# Minibinder designs against a Castellaniella N-acetyltransferase

The target is an N-acetyltransferase from Castellaniella, possibly a single domain of it.

Target sequence: MRAMLLRTLHPADLPGLDLIQTHCYAPSMLELADVLAGRLRAVPDWIWGVQDDEGLCAYLFTYPTRLGHLSPLNGNFHPAPDGDTLYLHDLAIHPRARGRGLAQRLIRHAWTRGRKAGLRHSALISVQDSERFWAAHGYRTRTELDDRQRACLAGYEQPARYMTRPLD

Starting binder sequence: MSEFVKRLMRMSRAERLAYYERRKGELSERHLRVIEIVAGGDLERAARIAEEYLEMYERARRRR

Backbone model:
């Protein structure tokens, strides 16, 4: 059957990324095109997608950072050279491709790449009632947050949870 | 094969550019910005990206 190709994404993939966002998120949750493009340039080795015979159908934005850093909505990525944490910023699956294990493929690929790079943790902000999904992937909610962390978390549609797991 | 792909296969370069000029006013500000970022000044590339967005709009109209 037709292959579901997992690959690194590049700035030329921006139209496909945008189409997936449009199908997955309300307009208020769409991230700016300039921000997406900037991330693709800033962390070219940390953004992956899956392509089917109709084009790009899933993506995962990640980058290395420090444990305890929360990535703001619509924020640029500022990878930490001394970072120990694989941050998962945005995982999206086009409706036409749901139910095919693509989320798990992308997550496991990211974990493999994070371990290879020496990262010891993974972190994310869960939204849209996804806390149970991420818990099933070994993430735990962290409730003791400082004022900066709480302010960043408040920028997401509630309820939103900061979650972490070990990678090693 | 999608209607988008069939349309691309049938259009000459000149036809594609005329189609883009005729319909670019229908594109949202967001979609025009994506085109600007990816295509730069390459009109043929811009037209190809625009056709993907226009097909999406047409499918949405048919579903209403």
């Amino acid at each position: 059957m037709r292959a579901m190709l997992l690959r690194t994404l590049h700035p030329a993939d921006l139209p496909g990324l945008d189409l997936i966002q449009t199908h997955c998120y309300a307009p208020s949750m769409l991230e700016l095109a300039d921000v997406l493009a900037g991330r693709l340039r800033a962390v070219p080795d940390w953004i992956w997608g899956v392509q089917d015979d109709e084009g790009l159908c899933a993506y995962l934005f990640t980058y290395p950072t420090r444990l305890g850093h929360l990535s703001p909505l619509n924020g640029n990525f500022h990878p930490a050279p001394d970072g120990d944490t694989l941050y998962l910023h945005d995982l999206a699956i086009h409706p036409r491709a749901r139910g095919r294990g693509l989320a798990q493929r992308l997550i496991r690929h990211a974990w493999t790449r994070g371990r290879k790079a020496g990262l010891r943790h993974s972190a994310l902000i869960s939204v849209q009632d996804s806390e149970r999904f991420w818990a099933a992937h070994g993430y735990r909610t962290r409730t003791e947050l400082d004022d900066r962390q709480r302010a960043c978390l408040a920028g997401y549609e509630q309820p939103a949870r900061y979650m972490t797991r070990p990678l090693d | 094969m999608s209607e988008f792909v069939k349309r691309l296969m049938r259009m000459s370069r000149a036809e594609r550019l005329a189609y883009y000029e005729r319909r670019k006013g229908e594109l949202s500000e967001r979609h025009l910005r994506v085109i600007e970022i990816v295509a730069g000044g390459d009109l043929e590339r811009a037209a190809r990206i625009a056709e993907e967005y226009l097909e999406m709009y047409e499918r949405a109209r048919r579903r209403r």

All structures and outcomes here are model predictions, so experiments might show different effects on binding.

## 1. Positions 34 and 49

The binder changes V to A at position 34 and I to V at position 49. V34, in helix 3, rests against target L14, P15 and D18, while I49, in helix 4, touches target P15.

The design comes out far behind the start in the prediction, with no reliable binding pose. Both side chains shrink, which may leave target P15 poorly covered.

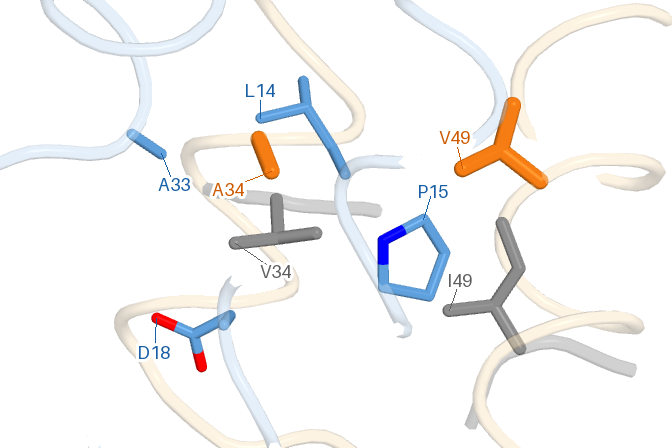
V to A at 34 and I to V at 49 near target L14, P15 and D18, with old side chains gray, new ones orange and target residues blue. In every panel, a dashed line is a polar contact in that particular model; the text counts only contacts that most of the models share.

## 2. Positions 26 and 56

The substitutions are E to K at position 26, a loop site without steady target contact, and M to E at position 56, where helix 4 meets target L19 and H23.

The modelled interface deteriorates sharply, and placement becomes uncertain. A charge beside the nonpolar target L19 is a plausible cause, though the loop substitution may contribute.

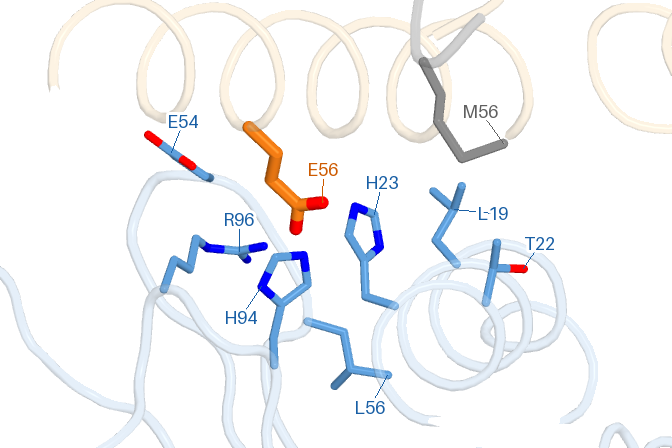
M to E at 56, overlaid on the earlier pose near target L19, T22 and H23.

## 3. Positions 9, 19 and 43

This design takes M to L at position 9, Y to E at position 19 and L to P at position 43. These binder residues, in helices 1, 2 and 4, make no lasting target contact.

It is a poorer predicted binder and lacks a dependable pose. Proline may disrupt helix 4, but its effect is not isolated.

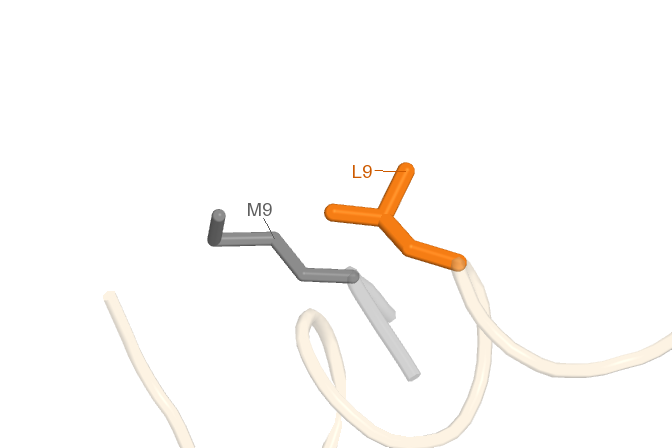
M to L at 9, with no target residue close enough to draw.

## 4. Positions 30, 33 and 52

The binder changes R to K at position 30, R to M at position 33 and E to G at position 52. R30 forms a salt bridge with target D18, lies against target D18 and L30, and hydrogen-bonds to the backbone of target E31. R33 pairs with target D34, and E52 grazes target L19.

The calculation strongly disfavors the design and cannot place it confidently. Lysine offers fewer hydrogen-bonding options than arginine, methionine has no charge, and glycine loosens helices, so any could be responsible.

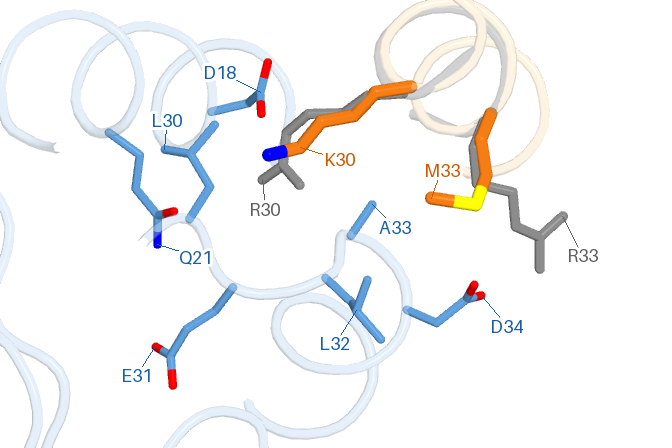
R to K at 30 and R to M at 33, overlaid on the earlier pose near target D18, E31 and D34.

## 5. Position 27

The only substitution is L to D at position 27, a helix 3 site with no steady target contact.

The design is inferior by the score, and its pose is unreliable. Leucine may support the binder's own fold in a way aspartate cannot.

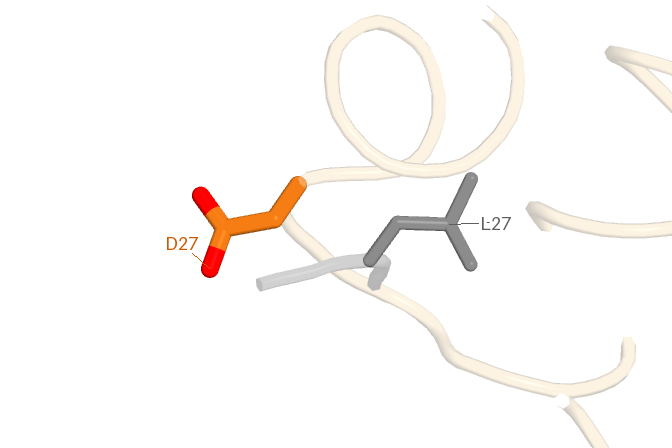
L to D at 27, overlaid on the earlier pose with no target residue nearby.

## 6. Positions 34 and 44

Here the binder takes V to I at position 34, over target L14, P15 and D18, and E to R at position 44, a helix 4 site off the interface.

The modelled interface improves, making this the best design so far. I34 keeps valine's partners, and R44 stays clear of the target. Binder I37 gains target A37, while binder Y53 loses target L19. Fuller packing or the added positive charge could explain the gain.

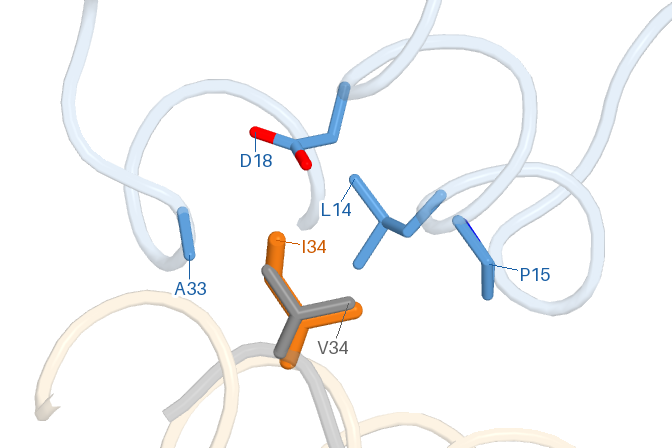
V to I at 34 beside target L14, P15 and D18.

## 7. Positions 27, 34 and 56

The design combines L to D at position 27, I to V at position 34 and M to E at position 56. L27 has no steady partner, I34 covers target L14, P15 and D18, and M56 touches target L19.

It falls far behind the best design so far in the prediction, without a trustworthy pose. Aspartate at 27 has already hurt on its own, and the other substitutions may add to that.

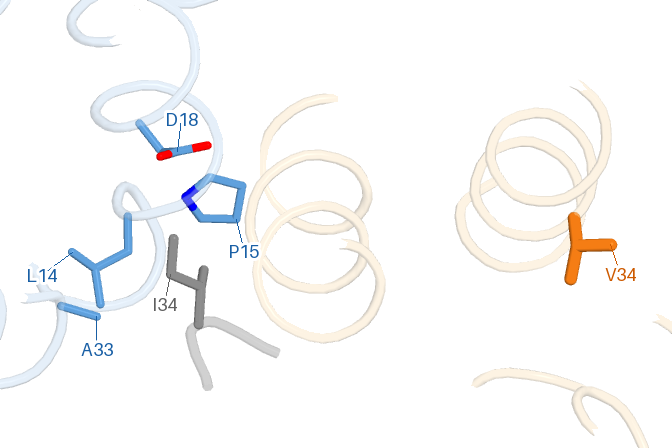
I to V at 34, overlaid on the earlier pose near target L14, P15 and D18.

## 8. Positions 34 and 49

The substitutions are I to V at position 34 and I to L at position 49. Both isoleucines touch target P15, and I34 also meets target L14 and D18.

This is a much poorer predicted binder, with uncertain placement. Both sites stay nonpolar, so side-chain shape may matter here.

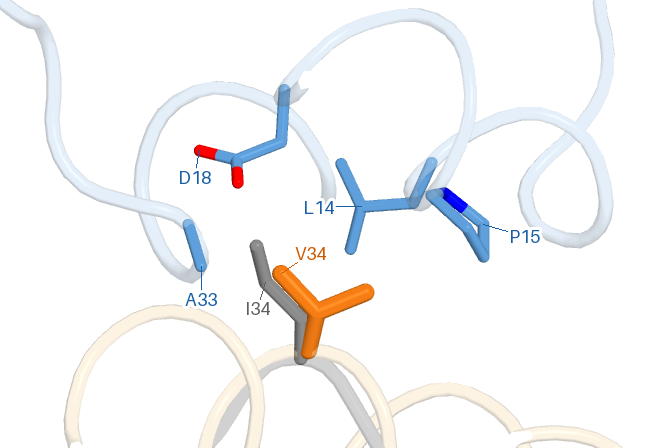
I to V at 34 near target L14, P15 and D18.

## 9. Positions 38, 49 and 53

The binder changes V to M at position 38, I to W at position 49 and Y to R at position 53. V38 nestles against target A12, L14 and P15, I49 touches target P15, and Y53 hydrogen-bonds to target D18.

The design is far inferior by the score, and no convincing pose emerges. The larger residues may crowd target P15, though losing the tyrosine could also matter.

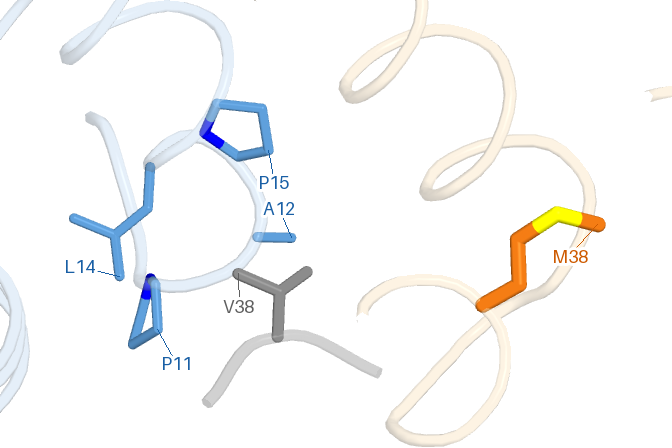
V to M at 38, overlaid on the earlier pose near target A12, L14 and P15.

## 10. Position 35

The lone substitution is I to V at position 35, in helix 3, without steady target contact.

The calculation favors it, and it becomes the best design so far. V35 has no steady partner on the target either, so contacts do not explain the gain.

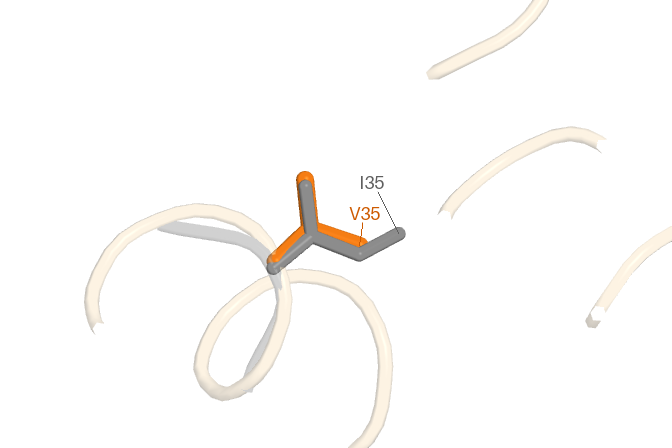
I to V at 35, with no target residue within drawing range.

## 11. Position 34

This design makes only I to V at position 34, where isoleucine lies against target L14, P15 and D18.

The modelled interface deteriorates greatly, and the pose is no longer dependable. With these neighbouring residues, the binder appears to need isoleucine's extra methyl group.

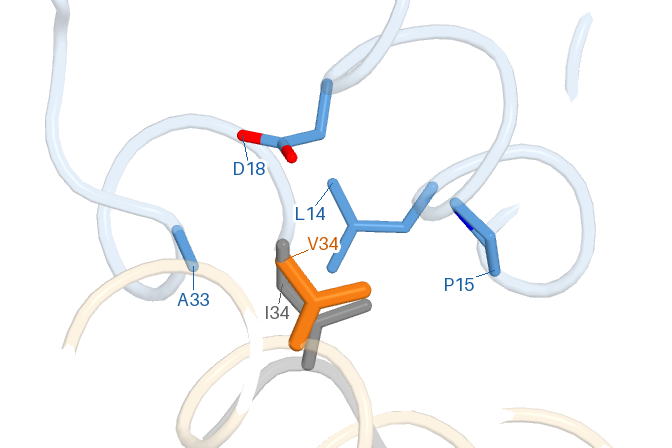
I to V at 34 with target L14, P15, D18 and A33.

## 12. Positions 9, 32 and 44

The binder takes M to L at position 9, L to M at position 32 and R to E at position 44. None of the old residues steadily touches the target.

The design comes out far behind in the prediction and cannot be placed reliably. Altered internal packing or overall charge might be responsible.

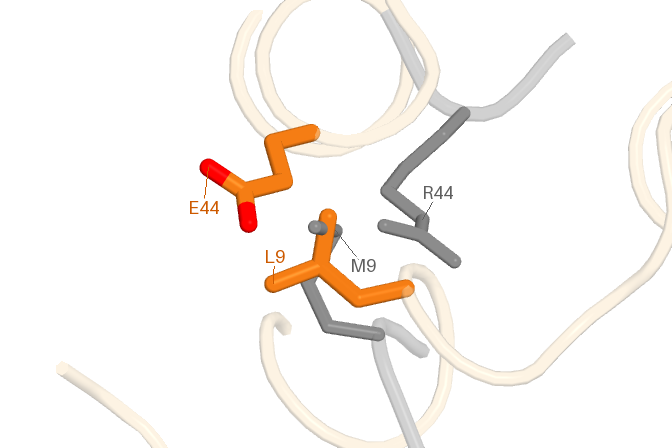
M to L at 9 and R to E at 44, overlaid on the earlier pose with no target residue nearby.

## 13. Position 56

The substitution is M to E at position 56. In the best design so far, M56 has no steady target contact, although it previously touched target L19.

The calculation heavily disfavors the design and finds no credible pose. Lost contacts cannot explain this, but a negative charge may be unwelcome on a face that approaches target D18 and L19.

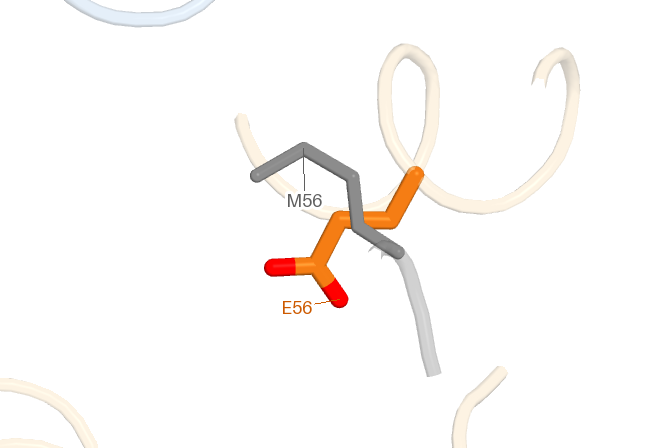
M to E at 56, overlaid on the earlier pose with no target residue close enough to show.

## 14. Positions 24 and 44

This design changes K to L at position 24, in helix 2, and R to E at position 44. Neither old residue holds a target contact.

It is a poorer predicted binder. Both new residues stay off the target, while binder M56 reaches target P15 and binder Y57 hydrogen-bonds to target D18 and touches target L19. These gains do not explain the decline, which may reflect lost positive charge.

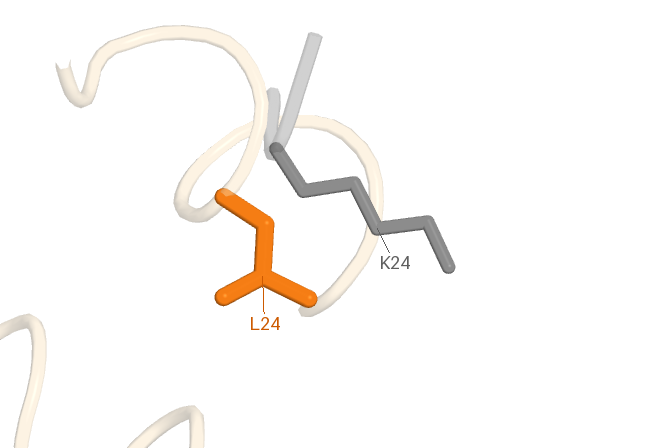
K to L at 24, with no target residue in range.

## 15. Positions 24, 31 and 34

The substitutions are K to L at position 24, H to F at position 31 and I to V at position 34. K24 is off the interface, H31 hydrogen-bonds to target D18, and I34 covers target L14, P15 and D18.

The design is superior by the score and becomes the best design so far. V34 keeps isoleucine's partners, while L24 and F31 make no steady target contact. On the binder, R30 gains packing against target D18, M56 regains target L19, and Y57 hydrogen-bonds to the backbone of target P15. Besides the H31 bond, the binder loses hydrogen bonds from R30 to target Q21 and Y53 to target D18, and I37's contact with target A37.

Since valine alone hurt in design 11, L24, F31 or both probably compensate, perhaps by changing how the helices sit together.

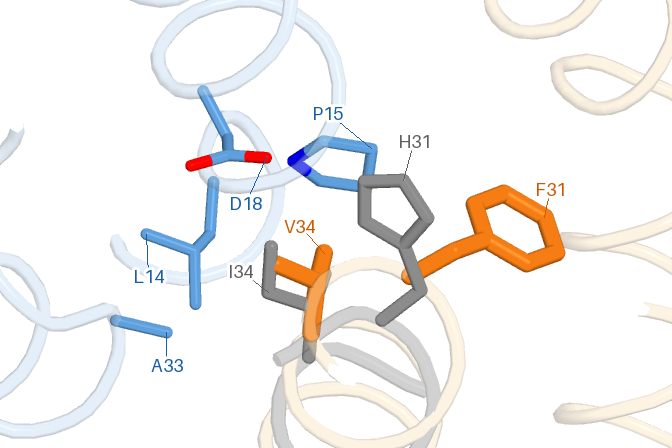
I to V at 34 and H to F at 31 near target L14, P15 and D18.

## 16. Position 33

The binder changes R to Y at position 33, where arginine forms a salt bridge with target D34.

It is a far poorer predicted binder, lacking a reliable pose. Like methionine in design 4, tyrosine is neutral, which suggests that the charge pairing matters.

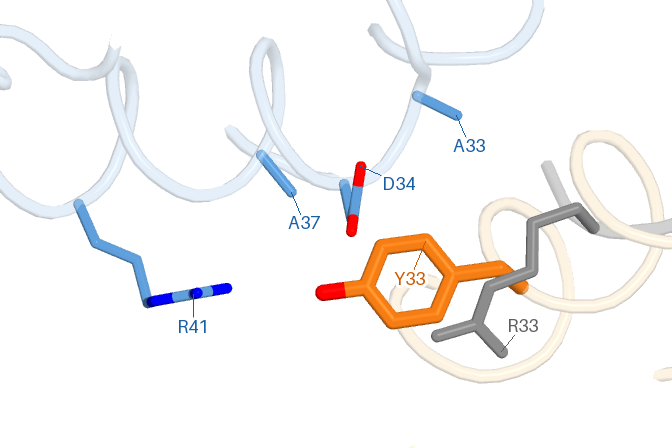
R to Y at 33 near target A33, D34, A37 and R41.

## 17. Position 60

The substitution is A to P at position 60, where helix 4 rests against target H23.

The modelled interface deteriorates markedly. P60 makes no steady target contact, probably because proline lacks the backbone NH needed for a regular helix.

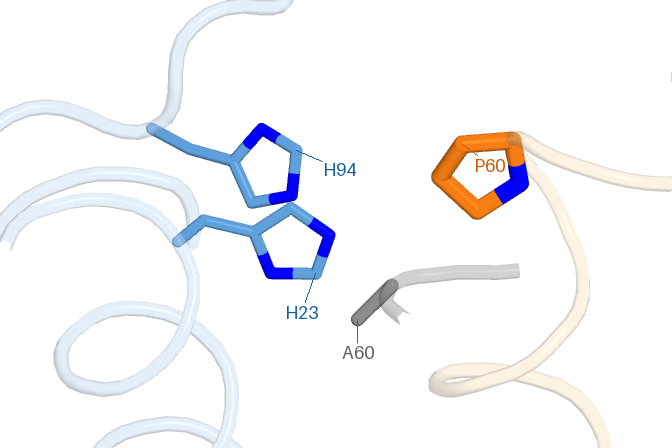
A to P at 60 near target H23 and H94, with the old binder overlaid on the new pose.

## 18. Positions 30 and 63

The design takes R to F at position 30 and R to Q at position 63. R30 engages target D18, L30 and the E31 backbone, whereas R63 only brushes target H23.

It is strongly disfavored by the calculation, with placement in doubt. Phenylalanine cannot supply R30's salt bridge or hydrogen bond, making it the likelier cause.

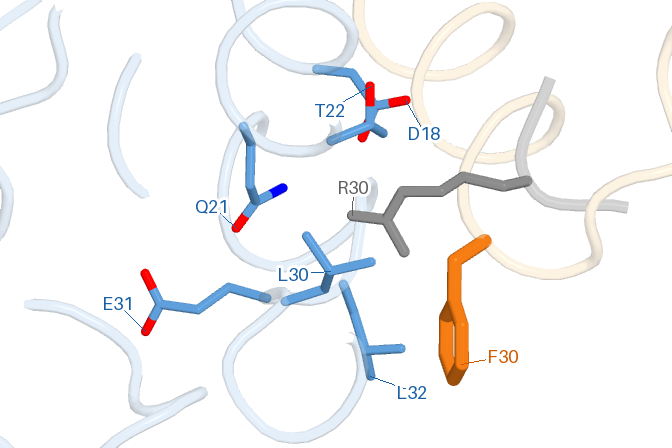
R to F at 30, overlaid on the earlier pose near target D18, L30 and E31.

## 19. Positions 30 and 57

The binder changes R to Y at position 30 and Y to R at position 57. R30 has the same partners as above. Y57 lies against target D18 and L19 and hydrogen-bonds to target D18 and the P15 backbone.

The design comes out far behind in the prediction, with no dependable pose. Tyrosine at 30 lacks the charge and arginine at 57 lacks the ring, and either loss could account for it.

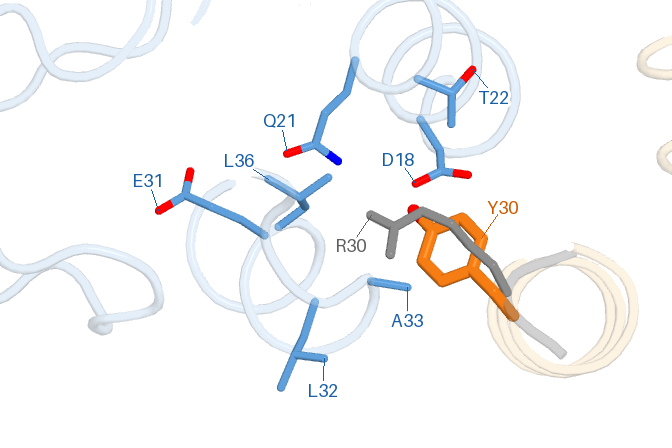
R to Y at 30, overlaid on the earlier pose near target D18, Q21 and E31.

## What this target wants

Design 15 is the overall best, a far better predicted binder than the start, with a confidently modelled interface. It carries K to L at position 24, H to F at position 31, I to V at position 35 and E to R at position 44. None steadily touches the target, so any benefit is probably indirect.

Final binder sequence: MSEFVKRLMRMSRAERLAYYERRLGELSERFLRVVEIVAGGDLRRAARIAEEYLEMYERARRRR

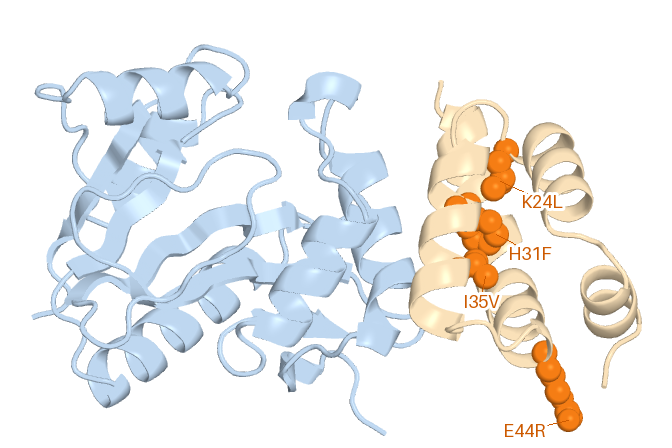
The final complex, with the target pale blue, the binder pale orange and side chains that differ from the start as orange spheres.

The predictions favor a nonpolar patch on binder helix 3, with V34 and V38 over target L14 and P15, and I37 against target L14, A33 and D34. Position 34 suits a branched aliphatic residue, with valine or isoleucine preferred according to the rest of the binder. Beside this patch, they favor R33 paired with target D34, and R30 engaging target D18 and the E31 backbone, although R30 is never changed alone.

On binder helix 4, the favored arrangement puts Y53 against target P15, Y57 hydrogen-bonding to target D18 and the P15 backbone, nonpolar M56 against target L19, and small A60 against target H23.

The clearest things to avoid in the predictions are aspartate at binder position 27, tyrosine at 33, glutamate at 56 and proline at 60, each disfavored on its own. Replacing R30 or I49, or restoring glutamate at 44, also fares poorly, but that evidence comes only from combined substitutions.